# Mutating a helical minibinder against a phage baseplate wedge protein

Target, a baseplate wedge protein sequence from unclassified Caudoviricetes: MFERFFKMSLLNDTFDDSGYGHEDFKTVIEDHLPILSRADNIDQVINVAPIDAARWEYDFSGLLRFLGVQPQYHWATMRVNGLRSADEYRSDLIQIKIPSKEVIDRLYNYYNTVIRKSAG

Starting binder, 91 residues: HEEFFDDEEEERLERLRRRLIIVLYLAMDMDPEDRPEYFRIMLKRFSGKYPPEEMKEIAEDYAEENPDEGDDEYDEVFELFEEVVEELMEQ

A model of the two together, with the target as the first chain:
């Protein structure tokens, strides 16, 4: 029972996407790109219809919202797909790799642990 | 005549240390058979920014501050980390 409640609450209520957007955490994601890009750390590859790819051209964050990707995972997803900013998206990229949320969340939890110990 | 970290450089170095500590945390969570490749990938990336000897020193400081020298898996991870750092130093 406690485990089920904890998992639900942690995934929906306790993660702030502004924390995942901190420049220091983005650097941790950058460090781990070779790991996040491994096939066994890709949760899903989404095939985007050409009309949707064209609709969201130059707006990868908009595409990711359309695909149901939560905002806290947008930076890692962008980087795994070879983009450095949302406006780099071009509609010829129709296979979108979605990296493991579990790995991203573990990295964030350890990042928070390290920050809290350093803040002392 | 000696120089001279300013506050900005010390903060940059602290951020680099925190990034390496995160590598150690994630290594503890992964399957043991994946750790050698993970460390080689990550420590090679850091070696362009940090001397390998400093990476070893940071890991040793972290191990001293964290609890448990009696934990066999914990000790094995740090032994592997140091082996990989030694390999990089031989390059």
């Amino acid at each position: 029972m406690f485990e089920r409640f904890f998992k639900m609450s942690l995934l929906n209520d306790t993660f702030d996407d502004s924390g995942y957007g901190h420049e220091d955490f983005k650097t941790v994601i950058e460090d781990h790109l070779p790991i996040l890009s491994r096939a066994d750390n890709i949760d899903q590859v989404i095939n985007v219809a050409p009309i949707d790819a064209a609709r969201w051209e130059y707006d990868f964050s908009g595409l990711l919202r359309f695909l149901g990707v939560q905002p806290q995972y947008h930076w890692a997803t962008m980087r795994v797909n070879g983009l450095r900013s949302a406006d780099e998206y071009r509609s010829d990229l129709i296979q979108i790799k979605i990296p493991s949320k579990e790995v991203i969340d573990r990295l964030y939890n350890y990042y928070n642990t390290v920050i809290r110990k350093s803040a002392g | 005549h000696e120089e001279f970290f300013d506050d900005e450089e010390e903060e940059r170095l602290e951020r680099l240390r925190r990034r390496l500590i995160i590598v150690l945390y994630l290594a503890m969570d992964m399957d043991p058979e994946d750790r050698p490749e993970y460390f080689r990938i990550m420590l090679k990336r850091f070696s362009g920014k940090y001397p390998p000897e400093e990476m070893k020193e940071i890991a040793e400081d972290y191990a001293e501050e964290n609890p448990d020298e009696g934990d066999d898996e914990y000790d094995e991870v740090f032994e592997l980390f140091e082996e990989v750092v030694e390999e990089l130093m031989e390059q």

The site spans two mainly helical stretches of the target. One presents acidic E30 and D31 beside H32, P34 and I35, followed by R38 in a loop. The other presents R106 and a largely hydrophobic surface around L107, Y110 and V114. Binder helix 2 faces the first stretch, and helix 1 mostly the second.

All structures and binding effects described here are computed, not measured. Each candidate is compared with the template, the best design so far. Target residues are labelled as such below, and all others belong to the binder.

## 1. R19->L + Y25->N

If the binder is edited by R19->L + Y25->N, it is predicted to bind far less strongly. On helix 1, L19 loses arginine's salt bridge to target D31 and its packing on target T27. N25 still touches target Y110 but no longer reaches target T113, V114 or K117. Either loss could contribute.

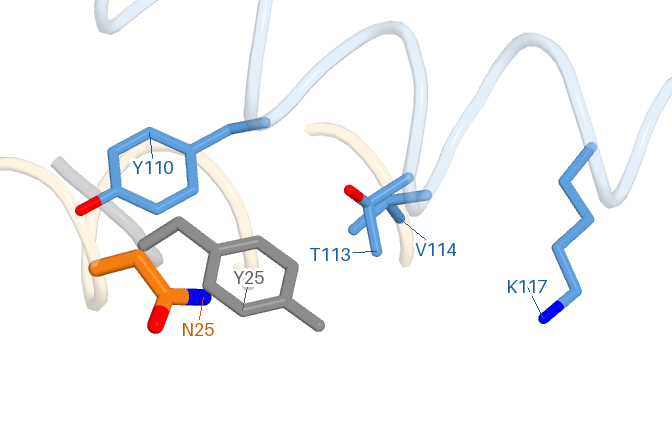
Y25->N is shown with the old side chain in gray, the new one in orange, and target Y110, T113, V114 and K117 in blue. Only one of the repeated predictions is pictured each time, with dashes for its possible hydrogen bonds; only those that persist from model to model count as bonds in the text.

## 2. Y25->P + R45->A

Following Y25->P + R45->A, the target is expected to be bound far worse than by the template. P25 retains only target Y110, and proline may also distort helix 1. On helix 2, A45 gives up arginine's hydrogen bonds to the backbone of target E30 and D31, along with its contact with target P34.

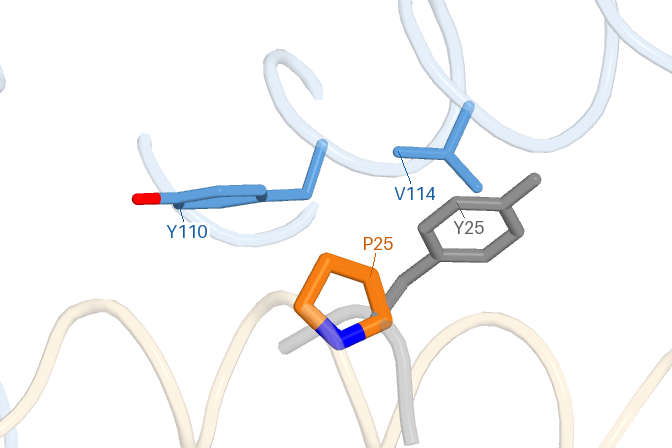
Y25->P is shown near target Y110 and V114, with the old binder laid onto the new pose.

## 3. I21->V + R45->F

As a result of I21->V + R45->F, predicted affinity decreases. V21 preserves the contact with target V114. F45 rests against target D31 but cannot donate arginine's hydrogen bonds, making it the likelier cause.

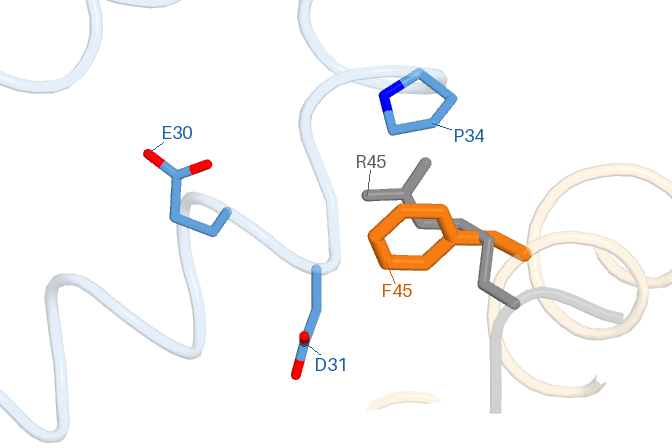
R45->F is shown with target E30, D31 and P34.

## 4. Y38->L + R45->V

The Y38->L + R45->V candidate's computed affinity sinks far below the template's. No reliable bound arrangement emerges, so its contacts are unknown. Both new side chains lack hydrogen-bonding groups, which plausibly loosens helix 2 from target E30, D31 and H32.

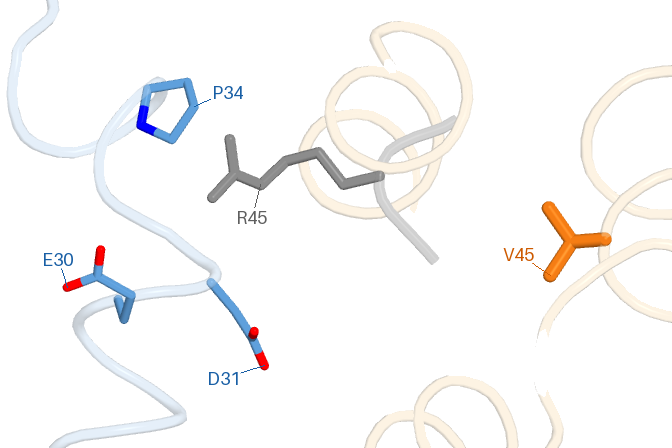
R45->V is shown near target E30, D31 and P34, with the candidate laid onto the template's pose.

## 5. D29->Y + Y38->L

Bearing D29->Y + Y38->L, the binder is predicted to bind far less strongly. Position 29 trades its hydrogen bond to target Y110 for one to target E102 and a contact with target R106. L38 keeps target I35 but loses target H32. New salt bridges elsewhere apparently fail to compensate.

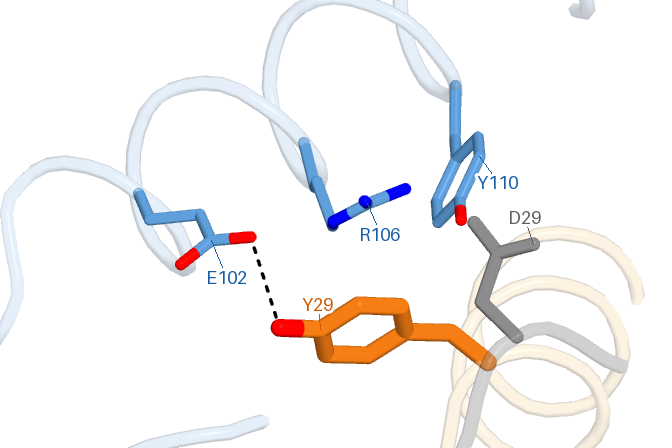
D29->Y is shown with target E102, R106 and Y110.

## 6. Y25->H + Y38->W

If the template receives Y25->H + Y38->W, it is expected to bind less strongly. The smaller H25 contacts only target Y110. W38 still lies against target H32 and I35 but without the hydrogen bond, and neighbouring I41 loses target I35. Aromatic character alone seems insufficient at one or both positions.

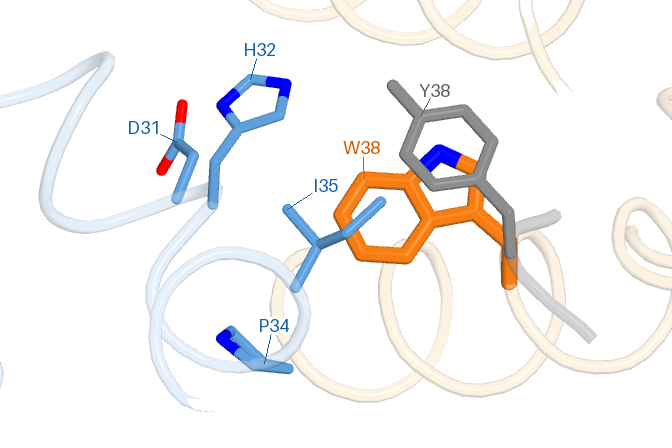
Y38->W is shown with target D31, H32, P34 and I35.

## 7. D29->E + Y38->R

Following D29->E + Y38->R, modelled binding is far worse than the template's. E29 keeps the hydrogen bond to target Y110 and adds a salt bridge to target R106. The binder's new R38 pairs with target D40, but leaves target H32 and approaches the like charge of target R38. Losing the ring may outweigh the added ion pairs.

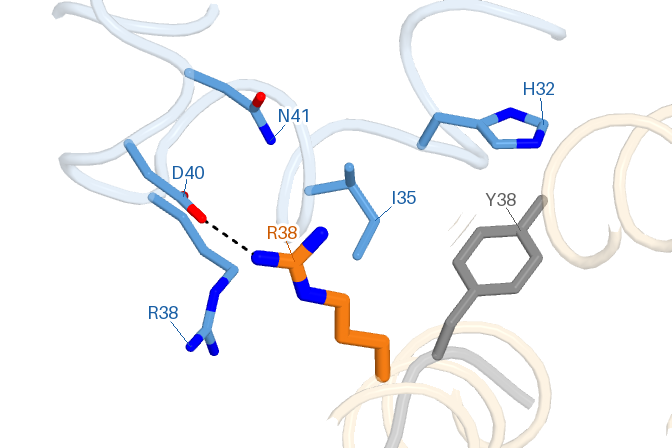
Y38->R is shown with target H32, I35, R38 and D40.

## 8. Y38->F + N66->Q

As a result of Y38->F + N66->Q, predicted affinity roughly holds, and the template is retained. F38 stays on target I35 while losing its contacts with target H32, suggesting that tyrosine's hydrogen bond is dispensable. Loop residue N66 only grazes target K117, and Q66 makes no lasting contact.

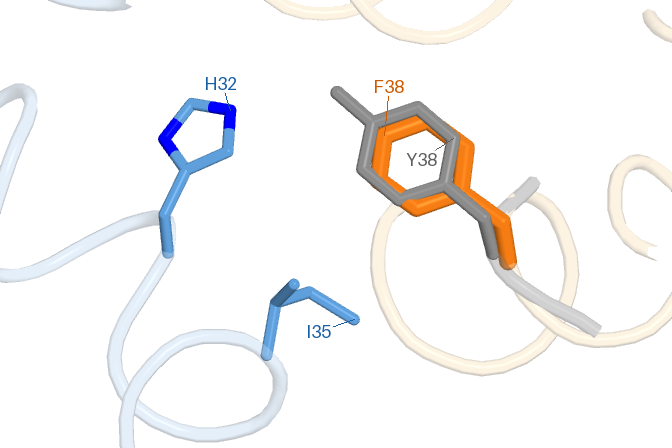
Y38->F is shown with target H32 and I35.

## 9. Y25->R + D29->L

The Y25->R + D29->L candidate's predicted affinity falls far below the template's. R25 reaches target Y110 and V114 but loses target T113 and K117. L29 touches target Y110 without aspartate's hydrogen bond. This patch appears to need better-matched shape or polarity than these replacements offer.

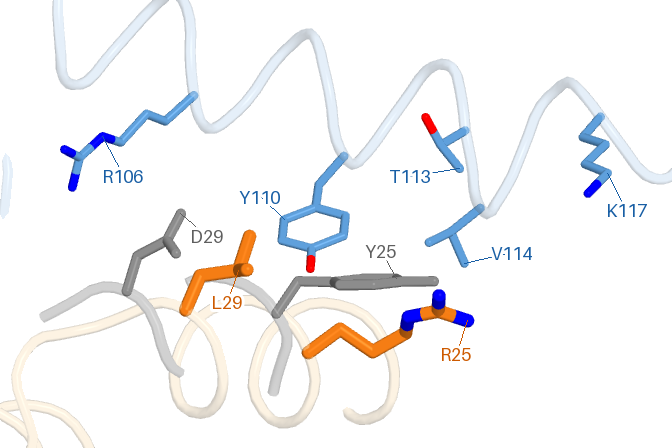
Y25->R + D29->L is shown with target R106, Y110, T113, V114 and K117.

## 10. R19->Q + E37->D

Bearing R19->Q + E37->D, the binder is modelled to bind less strongly. Neutral Q19 only brushes target T27 and D31, and the shorter D37 no longer reaches target R38. Each mutation removes a salt bridge, and this candidate cannot show which matters.

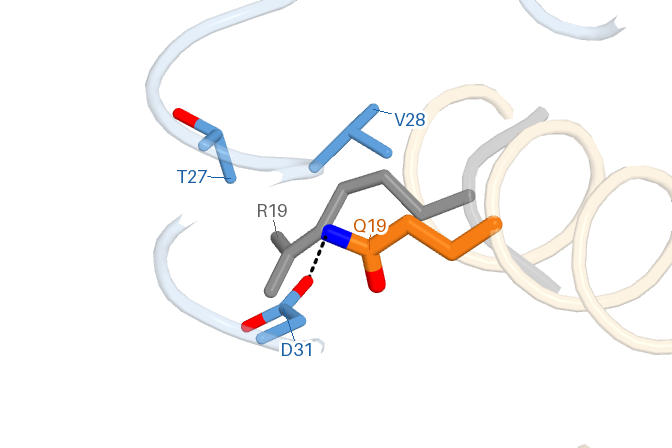
R19->Q is shown with target T27, V28 and D31.

## 11. I21->S + I41->F

If the binder is edited by I21->S + I41->F, it is predicted to bind far more weakly. Small, polar S21 loses target V114, as does nearby R18. F41 keeps target P34 but not target I35. Poorer hydrophobic packing on both helices is a likely explanation.

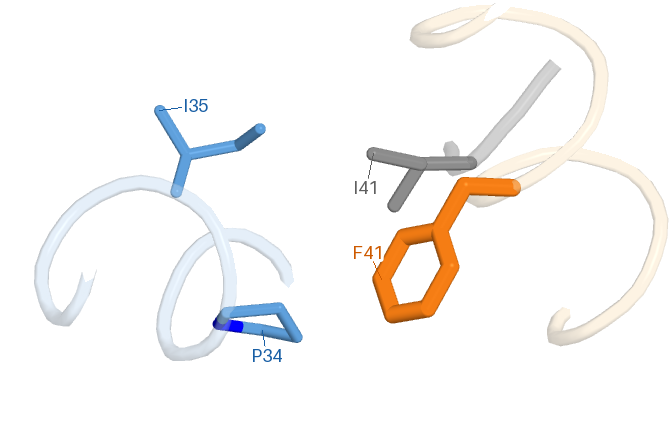
I41->F is shown with target P34 and I35.

## 12. L26->M + E37->R

Following L26->M + E37->R, the target is expected to be bound better than by the template. Whereas L26 touches only target L107, the longer, flexible methionine spans target R106, L107 and Y110. R37 replaces the salt bridge to target R38 with packing against it, despite their like charges. Broader packing may explain the gain, though neither mutation is tested alone. Both enter the template.

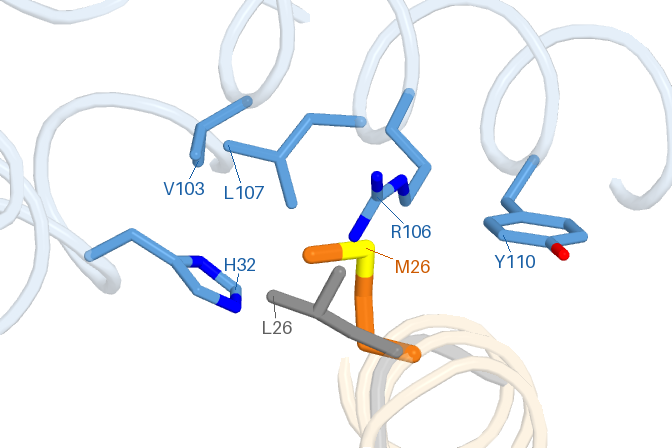
L26->M is shown with target H32, V103, R106, L107 and Y110.

## 13. R18->E + R19->K

As a result of R18->E + R19->K, computed affinity increases. E18 keeps the contact with target V114 and adds target I115. K19 loses target T27 but preserves the salt bridge to target D31. Added packing with the charge pair intact may account for the improvement, and both mutations are carried forward.

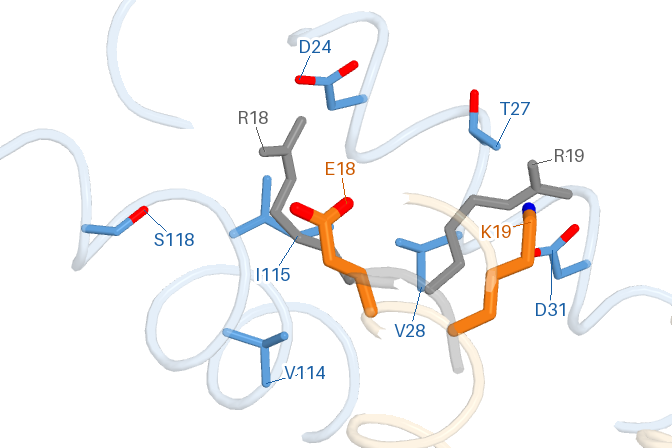
R18->E + R19->K is shown with target T27, D31, V114 and I115.

## 14. K49->R + E57->L

The K49->R + E57->L candidate's predicted affinity stays about level with that of the template, which is kept. Positions 49 on helix 2 and 57 on helix 3 make no persistent target contact before or after, consistent with the neutral result.

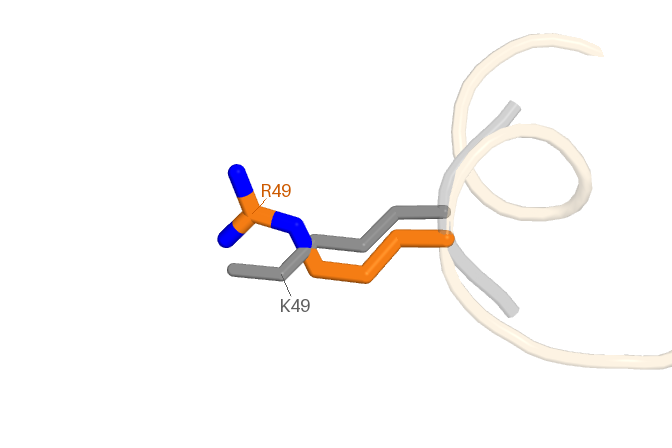
K49->R is shown with no target residue close enough to draw.

## 15. R15->K + M42->V

Bearing R15->K + M42->V, the binder is expected to bind less strongly. Position 15, previously free of the target, gains a salt bridge to target D24. V42 retains target H32 and I35 but loses target D31. Valine's shorter reach and lower helix propensity may be responsible.

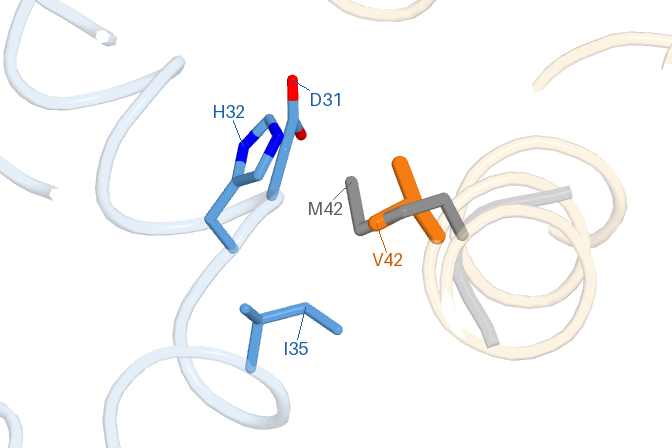
M42->V is shown with target D31, H32 and I35.

## 16. M42->V + R45->Q

If the template receives M42->V + R45->Q, it is predicted to bind less strongly. V42 again misses target D31. Q45 touches target P34 but lacks the hydrogen bonds to the backbone of target E30 and D31, so both mutations plausibly weaken the same patch.

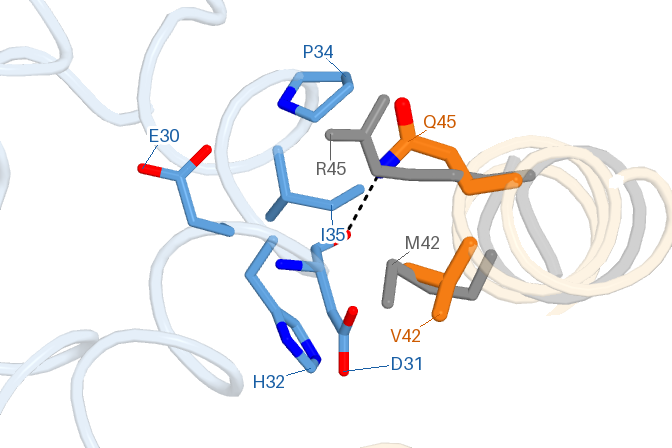
M42->V + R45->Q is shown with target E30, D31, H32, P34 and I35.

## 17. I41->T + M42->V

Following I41->T + M42->V, modelled binding is worse than the template's. T41 maintains isoleucine's contacts with target P34 and I35, while V42 once more loses target D31. Its recurrence in weaker candidates points to valine as the cause.

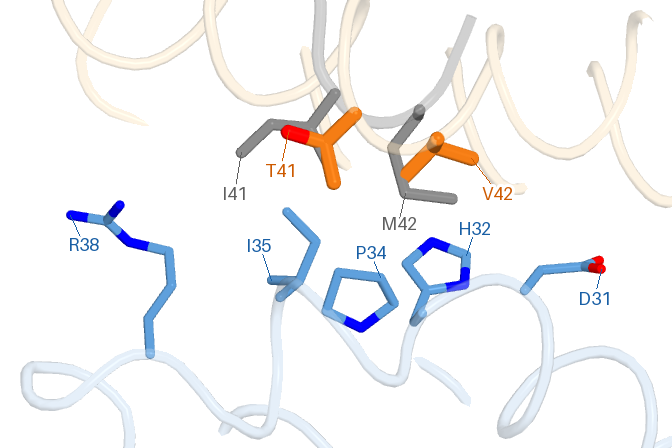
I41->T + M42->V is shown with target D31, H32, P34 and I35.

## 18. I41->T + Y74->Q

As a result of I41->T + Y74->Q, predicted affinity roughly holds, and the template is unchanged. T41 keeps target I35 but loses target P34, while position 74 on helix 4 has no stable target contact in either form. Threonine, branched like isoleucine, seems tolerated, further implicating M42->V in the previous candidate.

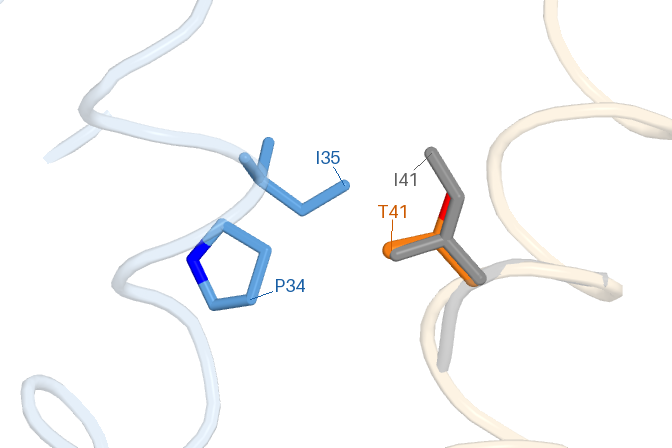
I41->T is shown near target P34 and I35, with the old binder laid onto the new pose.

## The final design and what the target favors

The best design is candidate 13, which carries R18->E + R19->K + L26->M + E37->R. Its interface is confidently modelled, and it is predicted to bind far better than the starting binder.

Final sequence: HEEFFDDEEEERLERLREKLIIVLYMAMDMDPEDRPRYFRIMLKRFSGKYPPEEMKEIAEDYAEENPDEGDDEYDEVFELFEEVVEELMEQ

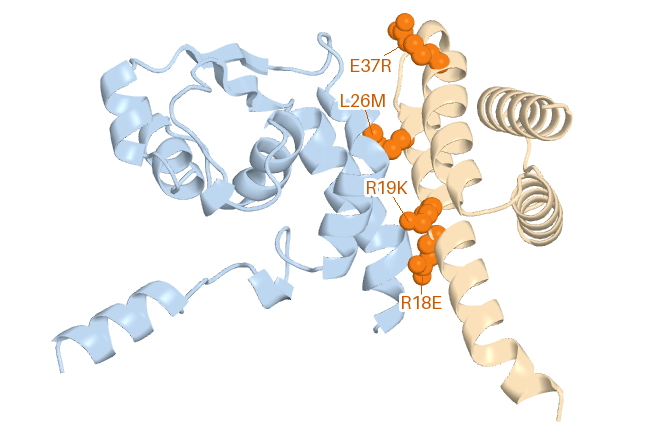
The final complex is shown with the target in pale blue, the binder in pale orange, and side chains that differ from the start as orange spheres.

On helix 1, the predictions favor broad hydrophobic coverage of the target surface from L107 to I115, supplied by I21, I22, Y25 and a long, flexible M26. E18 extends this packing, and D29 hydrogen-bonds to target Y110. Position 19 appears to need a positive charge to pair with target D31.

On helix 2, they favor tyrosine or phenylalanine at 38 and a compact, branched residue at 41, both against target I35. They also favor methionine at 42 to reach target D31, and arginine at 45 to bond with the backbone of target E30 and D31. A salt bridge from position 37 appears unnecessary.

Because the mutations come in pairs, these individual preferences are inferences. On that basis, the predictions argue against replacing Y25, D29 or R45, neutralizing position 19, removing the ring at 38, or placing serine at 21, phenylalanine at 41 or valine at 42. Extra salt bridges at the edge of the site are not expected to make up for lost central contacts.